A nanobody against a bacterial peroxiredoxin

The nanobody covers a mostly helical patch on a bacterial peroxiredoxin. One helix presents a largely nonpolar face of alanine, phenylalanine, threonine, valine and methionine, with an aspartate just past its end. A second helix adds a phenylalanine flanked by aspartates, and a nearby loop carries lysines.

Target sequence: MAKKLIIIMVNTDPRNGEELGAPFFQATVAAAMDYEVDVVCTATSGQLMKKGFAEKLVVKPGSPKTVYDFIKDAHEAGAKFYCCSPNLDLFDMTADDLIPECEGIVGGAKVMEDIMEDDDVRVLTY

Starting nanobody: EVQLVESGGGLVQAGESLRLSCAASGSILSDAIAGWYRQPPGKQREGVAAIISESEIRYAESVKGRFAISKANAKNTVYLQMNSLRPEDTAVYYCKVQDPDGIYWGQGTQVTVSS

Structures and outcomes are computed rather than measured, with each edit's effect inferred from the modelled interface. Residues are numbered sequentially along each chain, not by an antibody scheme. Each mutant is made from and compared with the baseline, the best design so far.

The first mutant is Ile52→Leu + Pro100→Ala + Ile103→Ser. In the nanobody's CDR2, Ile52 rests on target Ala32 and Met33. In CDR3, Pro100 meets target Ala22 and Phe25, while Ile103 lies against Lys65, Asp69 and Phe70. The predicted effect is negative, and the starting design remains the baseline. No reliable pose emerges, so contacts cannot show which edit is responsible.

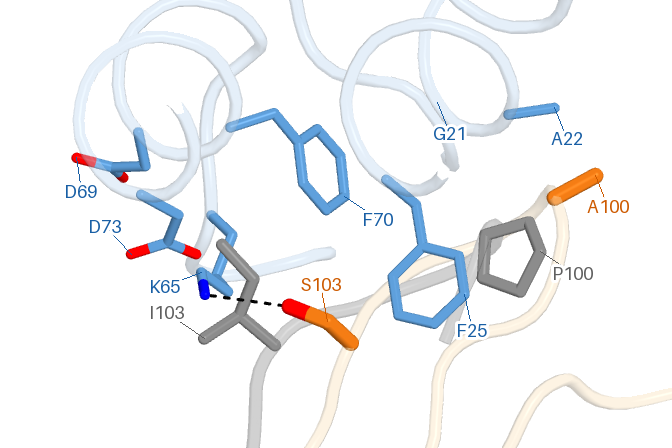
Pro100→Ala + Ile103→Ser near target Ala22, Phe25, Lys65 and Phe70, with old side chains in gray, new ones in orange and target residues in blue. Here and below, any dashes link polar atoms that lie close in one sampled model; a bond that most other predictions lack is treated as absent in the text.

Ile33→Tyr + Ile103→Arg changes the CDR1 residue that covers target Phe25, Thr28 and Val29, along with the isoleucine beside target Phe70. The pair is expected to hurt and is dropped. The nanobody's placement becomes uncertain, possibly because larger, more polar side chains fit poorly where the isoleucines sit.

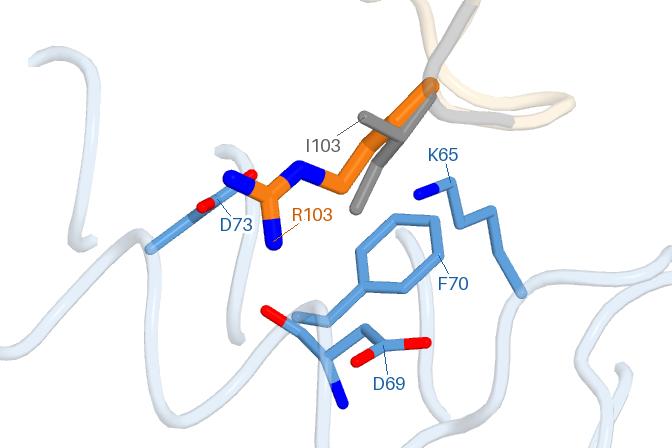
Ile103→Arg, laid onto the baseline pose, beside target Lys65, Asp69, Phe70 and Asp73.

Pro100→Ala alone replaces the ring that touches target Ala22 and Phe25. The predicted effect is positive, and this mutant becomes the baseline. Alanine keeps the same partners, so the gain may come from freeing the loop backbone of proline's constraint. The first mutant's loss now seems more likely to involve Leu52 or Ser103.

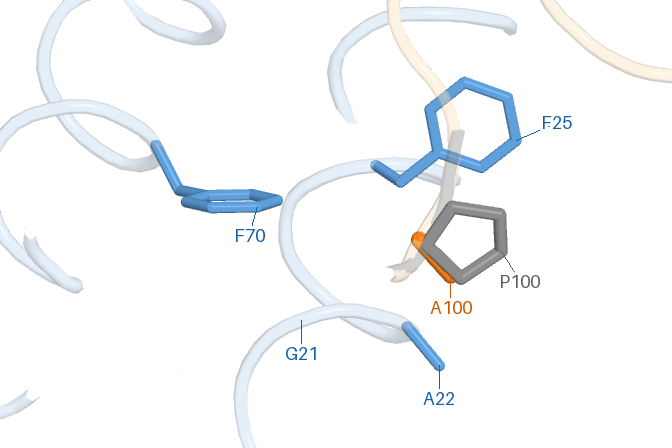
Pro100→Ala beside target Gly21, Ala22, Phe25 and Phe70.

Asp99→Glu lengthens a CDR3 side chain that only grazes target Phe25 and Phe70. It is predicted to destabilize the complex greatly, so Asp99 stays. There is no dependable pose to inspect, but since the charge is unchanged, the extra methylene is the likely difficulty.

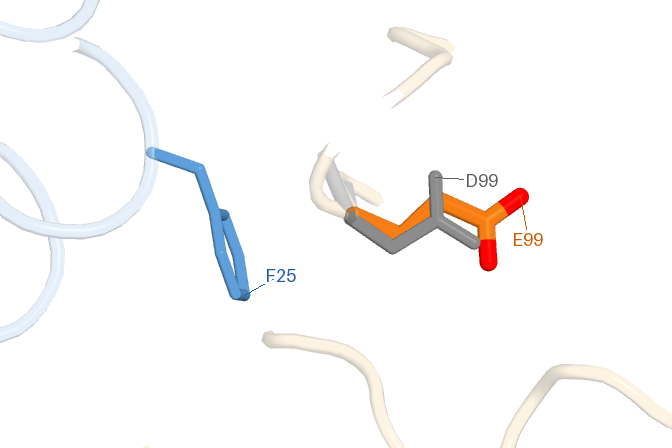
Asp99→Glu near target Phe25.

Ile103→Trp puts a broad aromatic ring where isoleucine contacts target Lys65, Asp69 and Phe70. The predicted effect is strongly negative, and the edit is discarded. The complex has no well-defined arrangement. Tryptophan is hydrophobic too, which suggests that size and shape matter at this site.

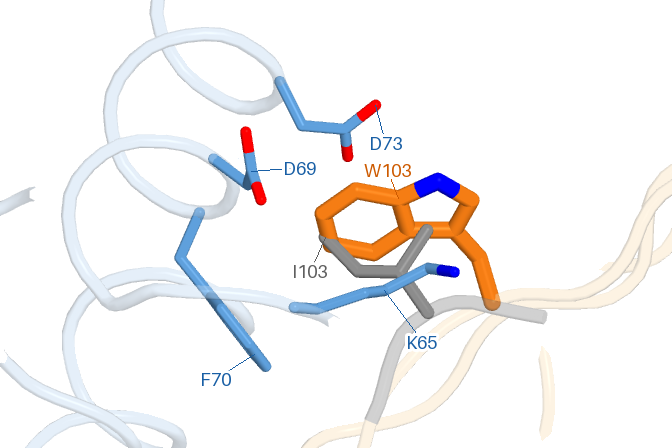
Ile103→Trp beside target Lys65, Asp69, Phe70 and Asp73.

Asp101→Trp + Gly102→Lys enlarges adjacent CDR3 residues. In the baseline, Asp101 brushes target Val59, Lys60 and Phe70, and Gly102 just reaches Phe70. This mutant is expected to hurt considerably and is set aside. Its contacts cannot be read with confidence, though the added bulk or the loss of glycine's flexibility could distort the loop.

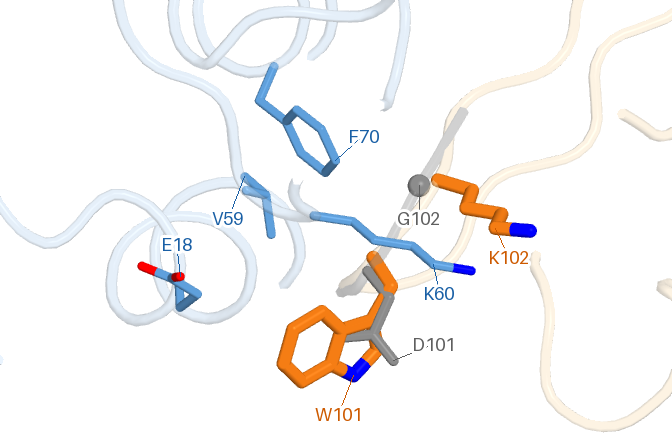
Asp101→Trp + Gly102→Lys near target Glu18, Val59, Lys60 and Phe70.

In Asp99→Asn + Ala100→Glu, a negative charge moves one place along CDR3. Asp99 lightly touches target Phe25 and Phe70, and Ala100 sits against Ala22 and Phe25. Together the edits are predicted to stabilize the complex, and both enter the baseline. Each new residue keeps its predecessor's contacts, which leaves the gain unexplained. Glutamate's methylene groups may supply the nonpolar contact that alanine's methyl does.

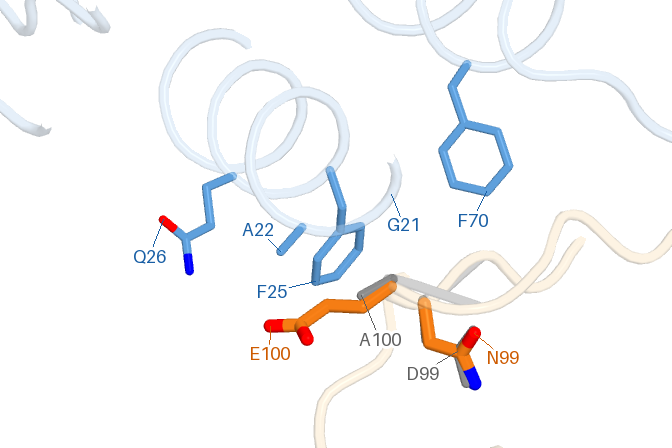
Asp99→Asn + Ala100→Glu near target Ala22, Phe25, Gln26 and Phe70.

Ile33→Leu + Ile52→Glu + Ile103→Ser alters contacts across the site: Ile33 with target Phe25, Thr28 and Val29, Ile52 near the end of that helix, and Ile103 around target Phe70. The predicted effect is negative and large, and none is kept. With no trustworthy pose, the loss cannot be assigned to one edit, although polar replacements at 52 and 103 plausibly give up hydrophobic packing.

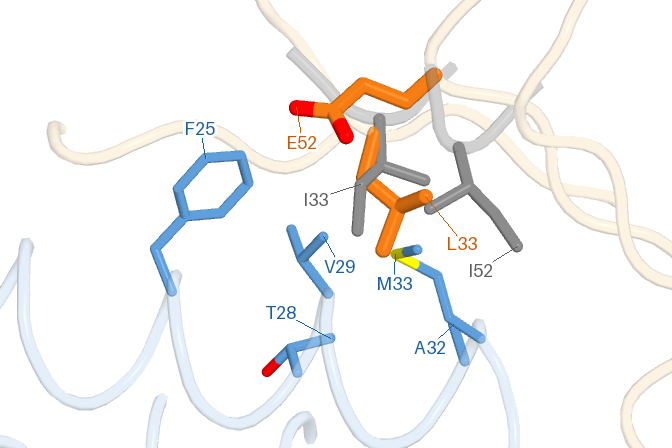
Ile33→Leu + Ile52→Glu along target Phe25, Thr28, Val29, Ala32 and Met33.

Gly102→Ile adds a branched side chain where the nanobody only skims target Phe70. A large destabilization is predicted, and glycine stays. The mutant cannot be placed reliably. Together with the earlier mutant containing Lys102, it suggests that this position has little room or needs a backbone shape that glycine adopts easily.

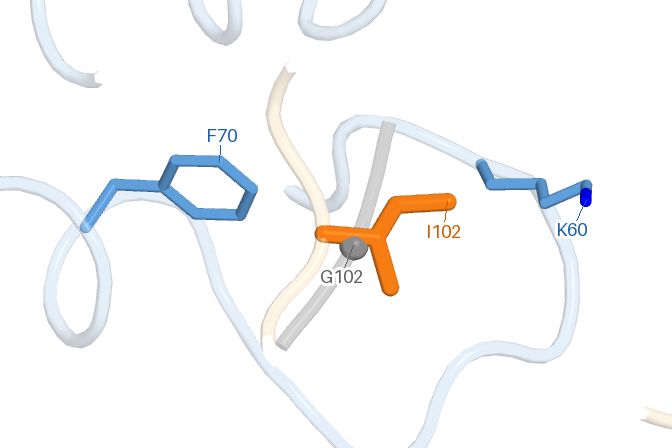
Gly102→Ile, laid onto the baseline pose, near target Lys60 and Phe70.

Ser53→Thr + Arg58→Lys makes conservative changes in CDR2, where Ser53 has no consistent target contact and Arg58 forms a salt bridge with target Asp34. The pair is expected to help and is carried forward. Lys58 preserves the salt bridge, Thr53 lightly touches target Val29 and Met33, and the neighboring Ile52 loses its packing against Met33. The loop may settle differently on the helix, but neither edit can be credited alone.

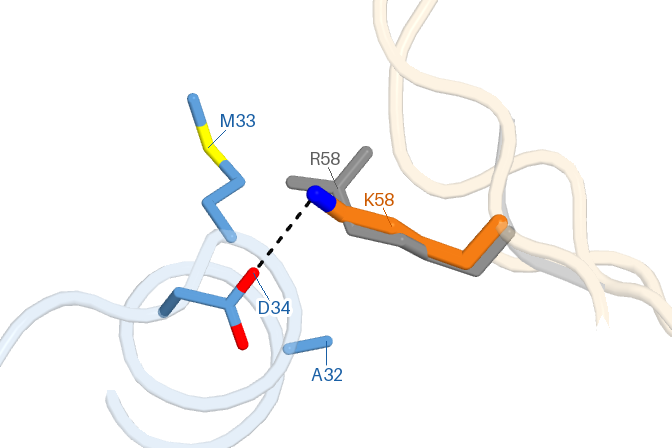
Arg58→Lys beside target Ala32, Met33 and Asp34.

Ile33→Val + Asn99→Gln shortens the side chain on target Phe25, Thr28 and Val29 and lengthens the one that grazes Phe25 and Phe70. The predicted effect is strongly negative, leaving the baseline unchanged. Val33 holds Phe25 but loses Thr28 and Val29, while Gln99 keeps the same faint contacts. A new salt bridge between nanobody Asp101 and target Lys60 does not compensate. Lost packing is a likely cause, although glutamine also repeats the extra length of Glu99.

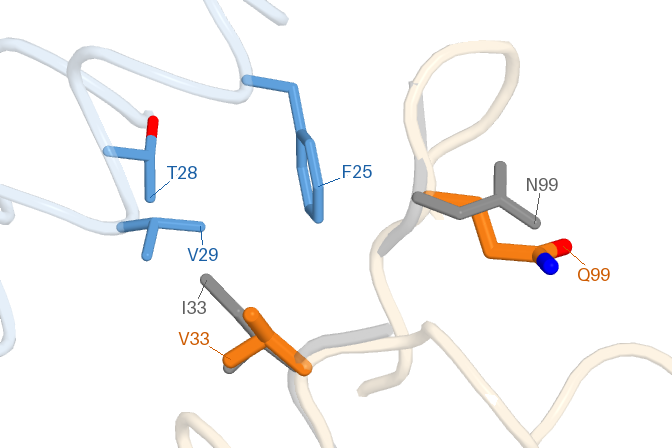
Ile33→Val + Asn99→Gln beside target Phe25, Thr28 and Val29.

Ile33→Ala leaves just a methyl group in place of the side chain spanning target Phe25, Thr28 and Val29. This edit is expected to hurt greatly and is not retained. No convincing pose results. Alanine is probably too short to cover this stretch of helix, consistent with the contacts that valine loses.

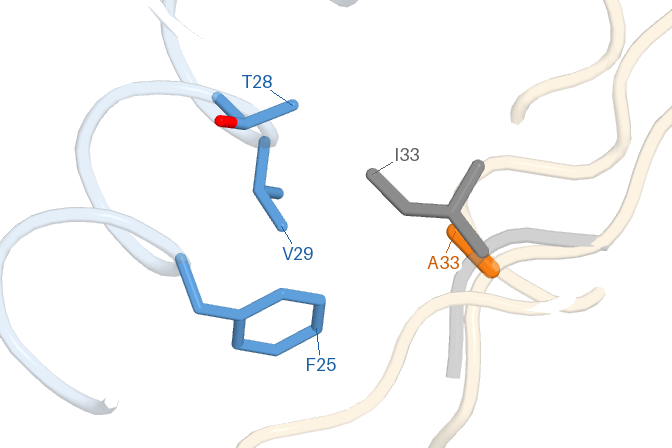
Ile33→Ala, laid onto the baseline pose, facing target Phe25, Thr28 and Val29.

Asp101→Leu + Ile103→Arg removes an acid in light contact with target Val59, Lys60 and Phe70, and replaces the isoleucine against Lys65, Asp69 and Phe70. The complex is predicted to be much less stable, so both edits are dropped. The binding geometry is unresolved. As in the earlier mutant with Arg103, the target's nearby aspartates bring no evident rescue, perhaps because the site favors compact nonpolar packing and also holds a lysine.

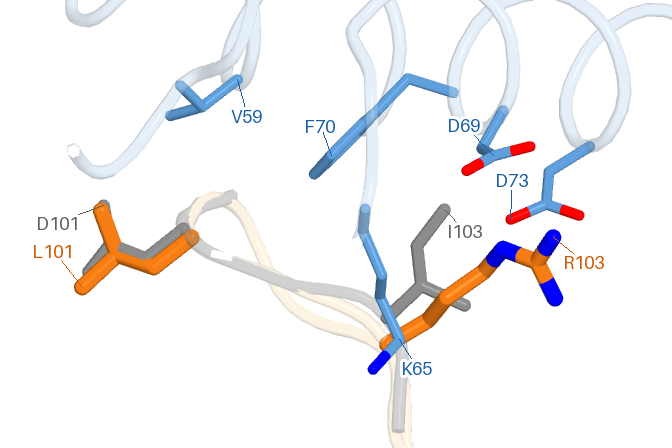
Asp101→Leu + Ile103→Arg near target Val59, Lys65, Asp69, Phe70 and Asp73.

Glu54→Asp + Glu56→Tyr + Glu100→Arg spans CDR2 and CDR3. Glu54 has no regular partner, Glu56 leans on target Met33, and Glu100 rests against target Ala22 and Phe25. The predicted effect is positive, and all three join the baseline. Tyr56 lies against Met33 and forms hydrogen bonds to its backbone and to target Asp34, while nanobody Lys58 gains a hydrogen bond to the backbone of target Ala32. Asp54 still lacks a steady contact, and Arg100 keeps the partners of Glu100. Tyrosine's combination of a ring and a hydroxyl is an attractive explanation, but no mutant isolates it.

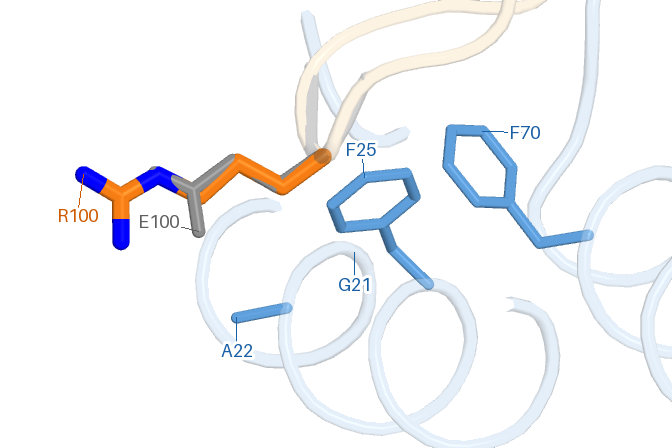
Glu100→Arg beside target Gly21, Ala22, Phe25 and Phe70.

Asn99→Asp restores the original acid where asparagine brushes target Phe25 and Phe70. The reversal is predicted to destabilize the complex, and Asn99 stays. Aspartate makes the same light contacts, so these do not explain the difference. A neutral amide may be easier to accommodate beside aromatic rings, or may better support the loop.

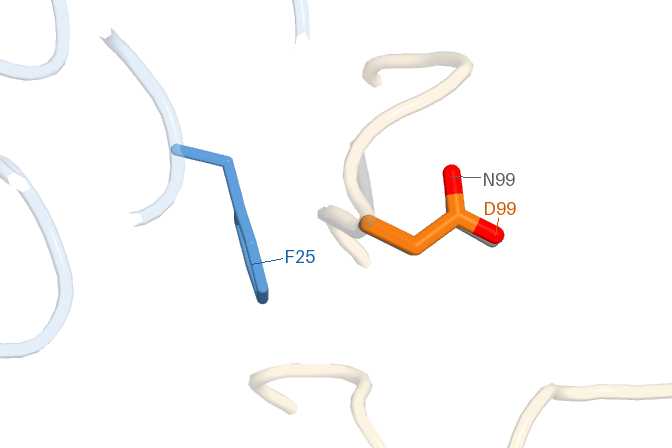
Asn99→Asp near target Phe25.

The best design overall carries Ser53→Thr + Glu54→Asp + Glu56→Tyr + Arg58→Lys + Asp99→Asn + Pro100→Arg. Its interface is modelled with confidence, and the predicted improvement over the starting nanobody is large.

Final nanobody: EVQLVESGGGLVQAGESLRLSCAASGSILSDAIAGWYRQPPGKQREGVAAIITDSYIKYAESVKGRFAISKANAKNTVYLQMNSLRPEDTAVYYCKVQNRDGIYWGQGTQVTVSS

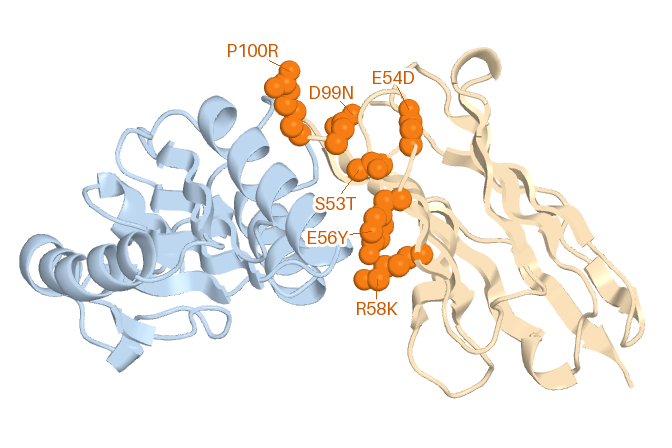
The whole final complex, with the target in pale blue, the nanobody in pale orange and side chains that differ from the start as orange spheres.

The predictions favor a binder that lays medium-sized hydrophobic side chains on both target helices: Ile33 on Phe25, Thr28 and Val29, Ile52 on Val29 and Ala32, and Ile103 on Asp69, Phe70 and the adjoining Lys65. Polar contacts accompany this packing. Binder Lys96 pairs with target Asp73, a basic residue at 58 pairs with target Asp34, and Tyr56 packs and hydrogen-bonds at target Met33 and Asp34. Binder Gln98 rests on target Phe25 and binder Asp101 on target Lys60, although Lys96 and Gln98 are never varied.

Within CDR3, the predictions prefer a short, neutral asparagine at 99 and glycine at 102. Position 100 is more permissive, since alanine, glutamate and arginine all keep contact with target Ala22 and Phe25. The changes to avoid, on predictions for single edits, are truncating Ile33, lengthening residue 99 and adding bulk at 102 or 103. Polar replacements at 52 or 103 and large hydrophobic residues at 101 also look unfavorable, though that evidence comes only from combined edits.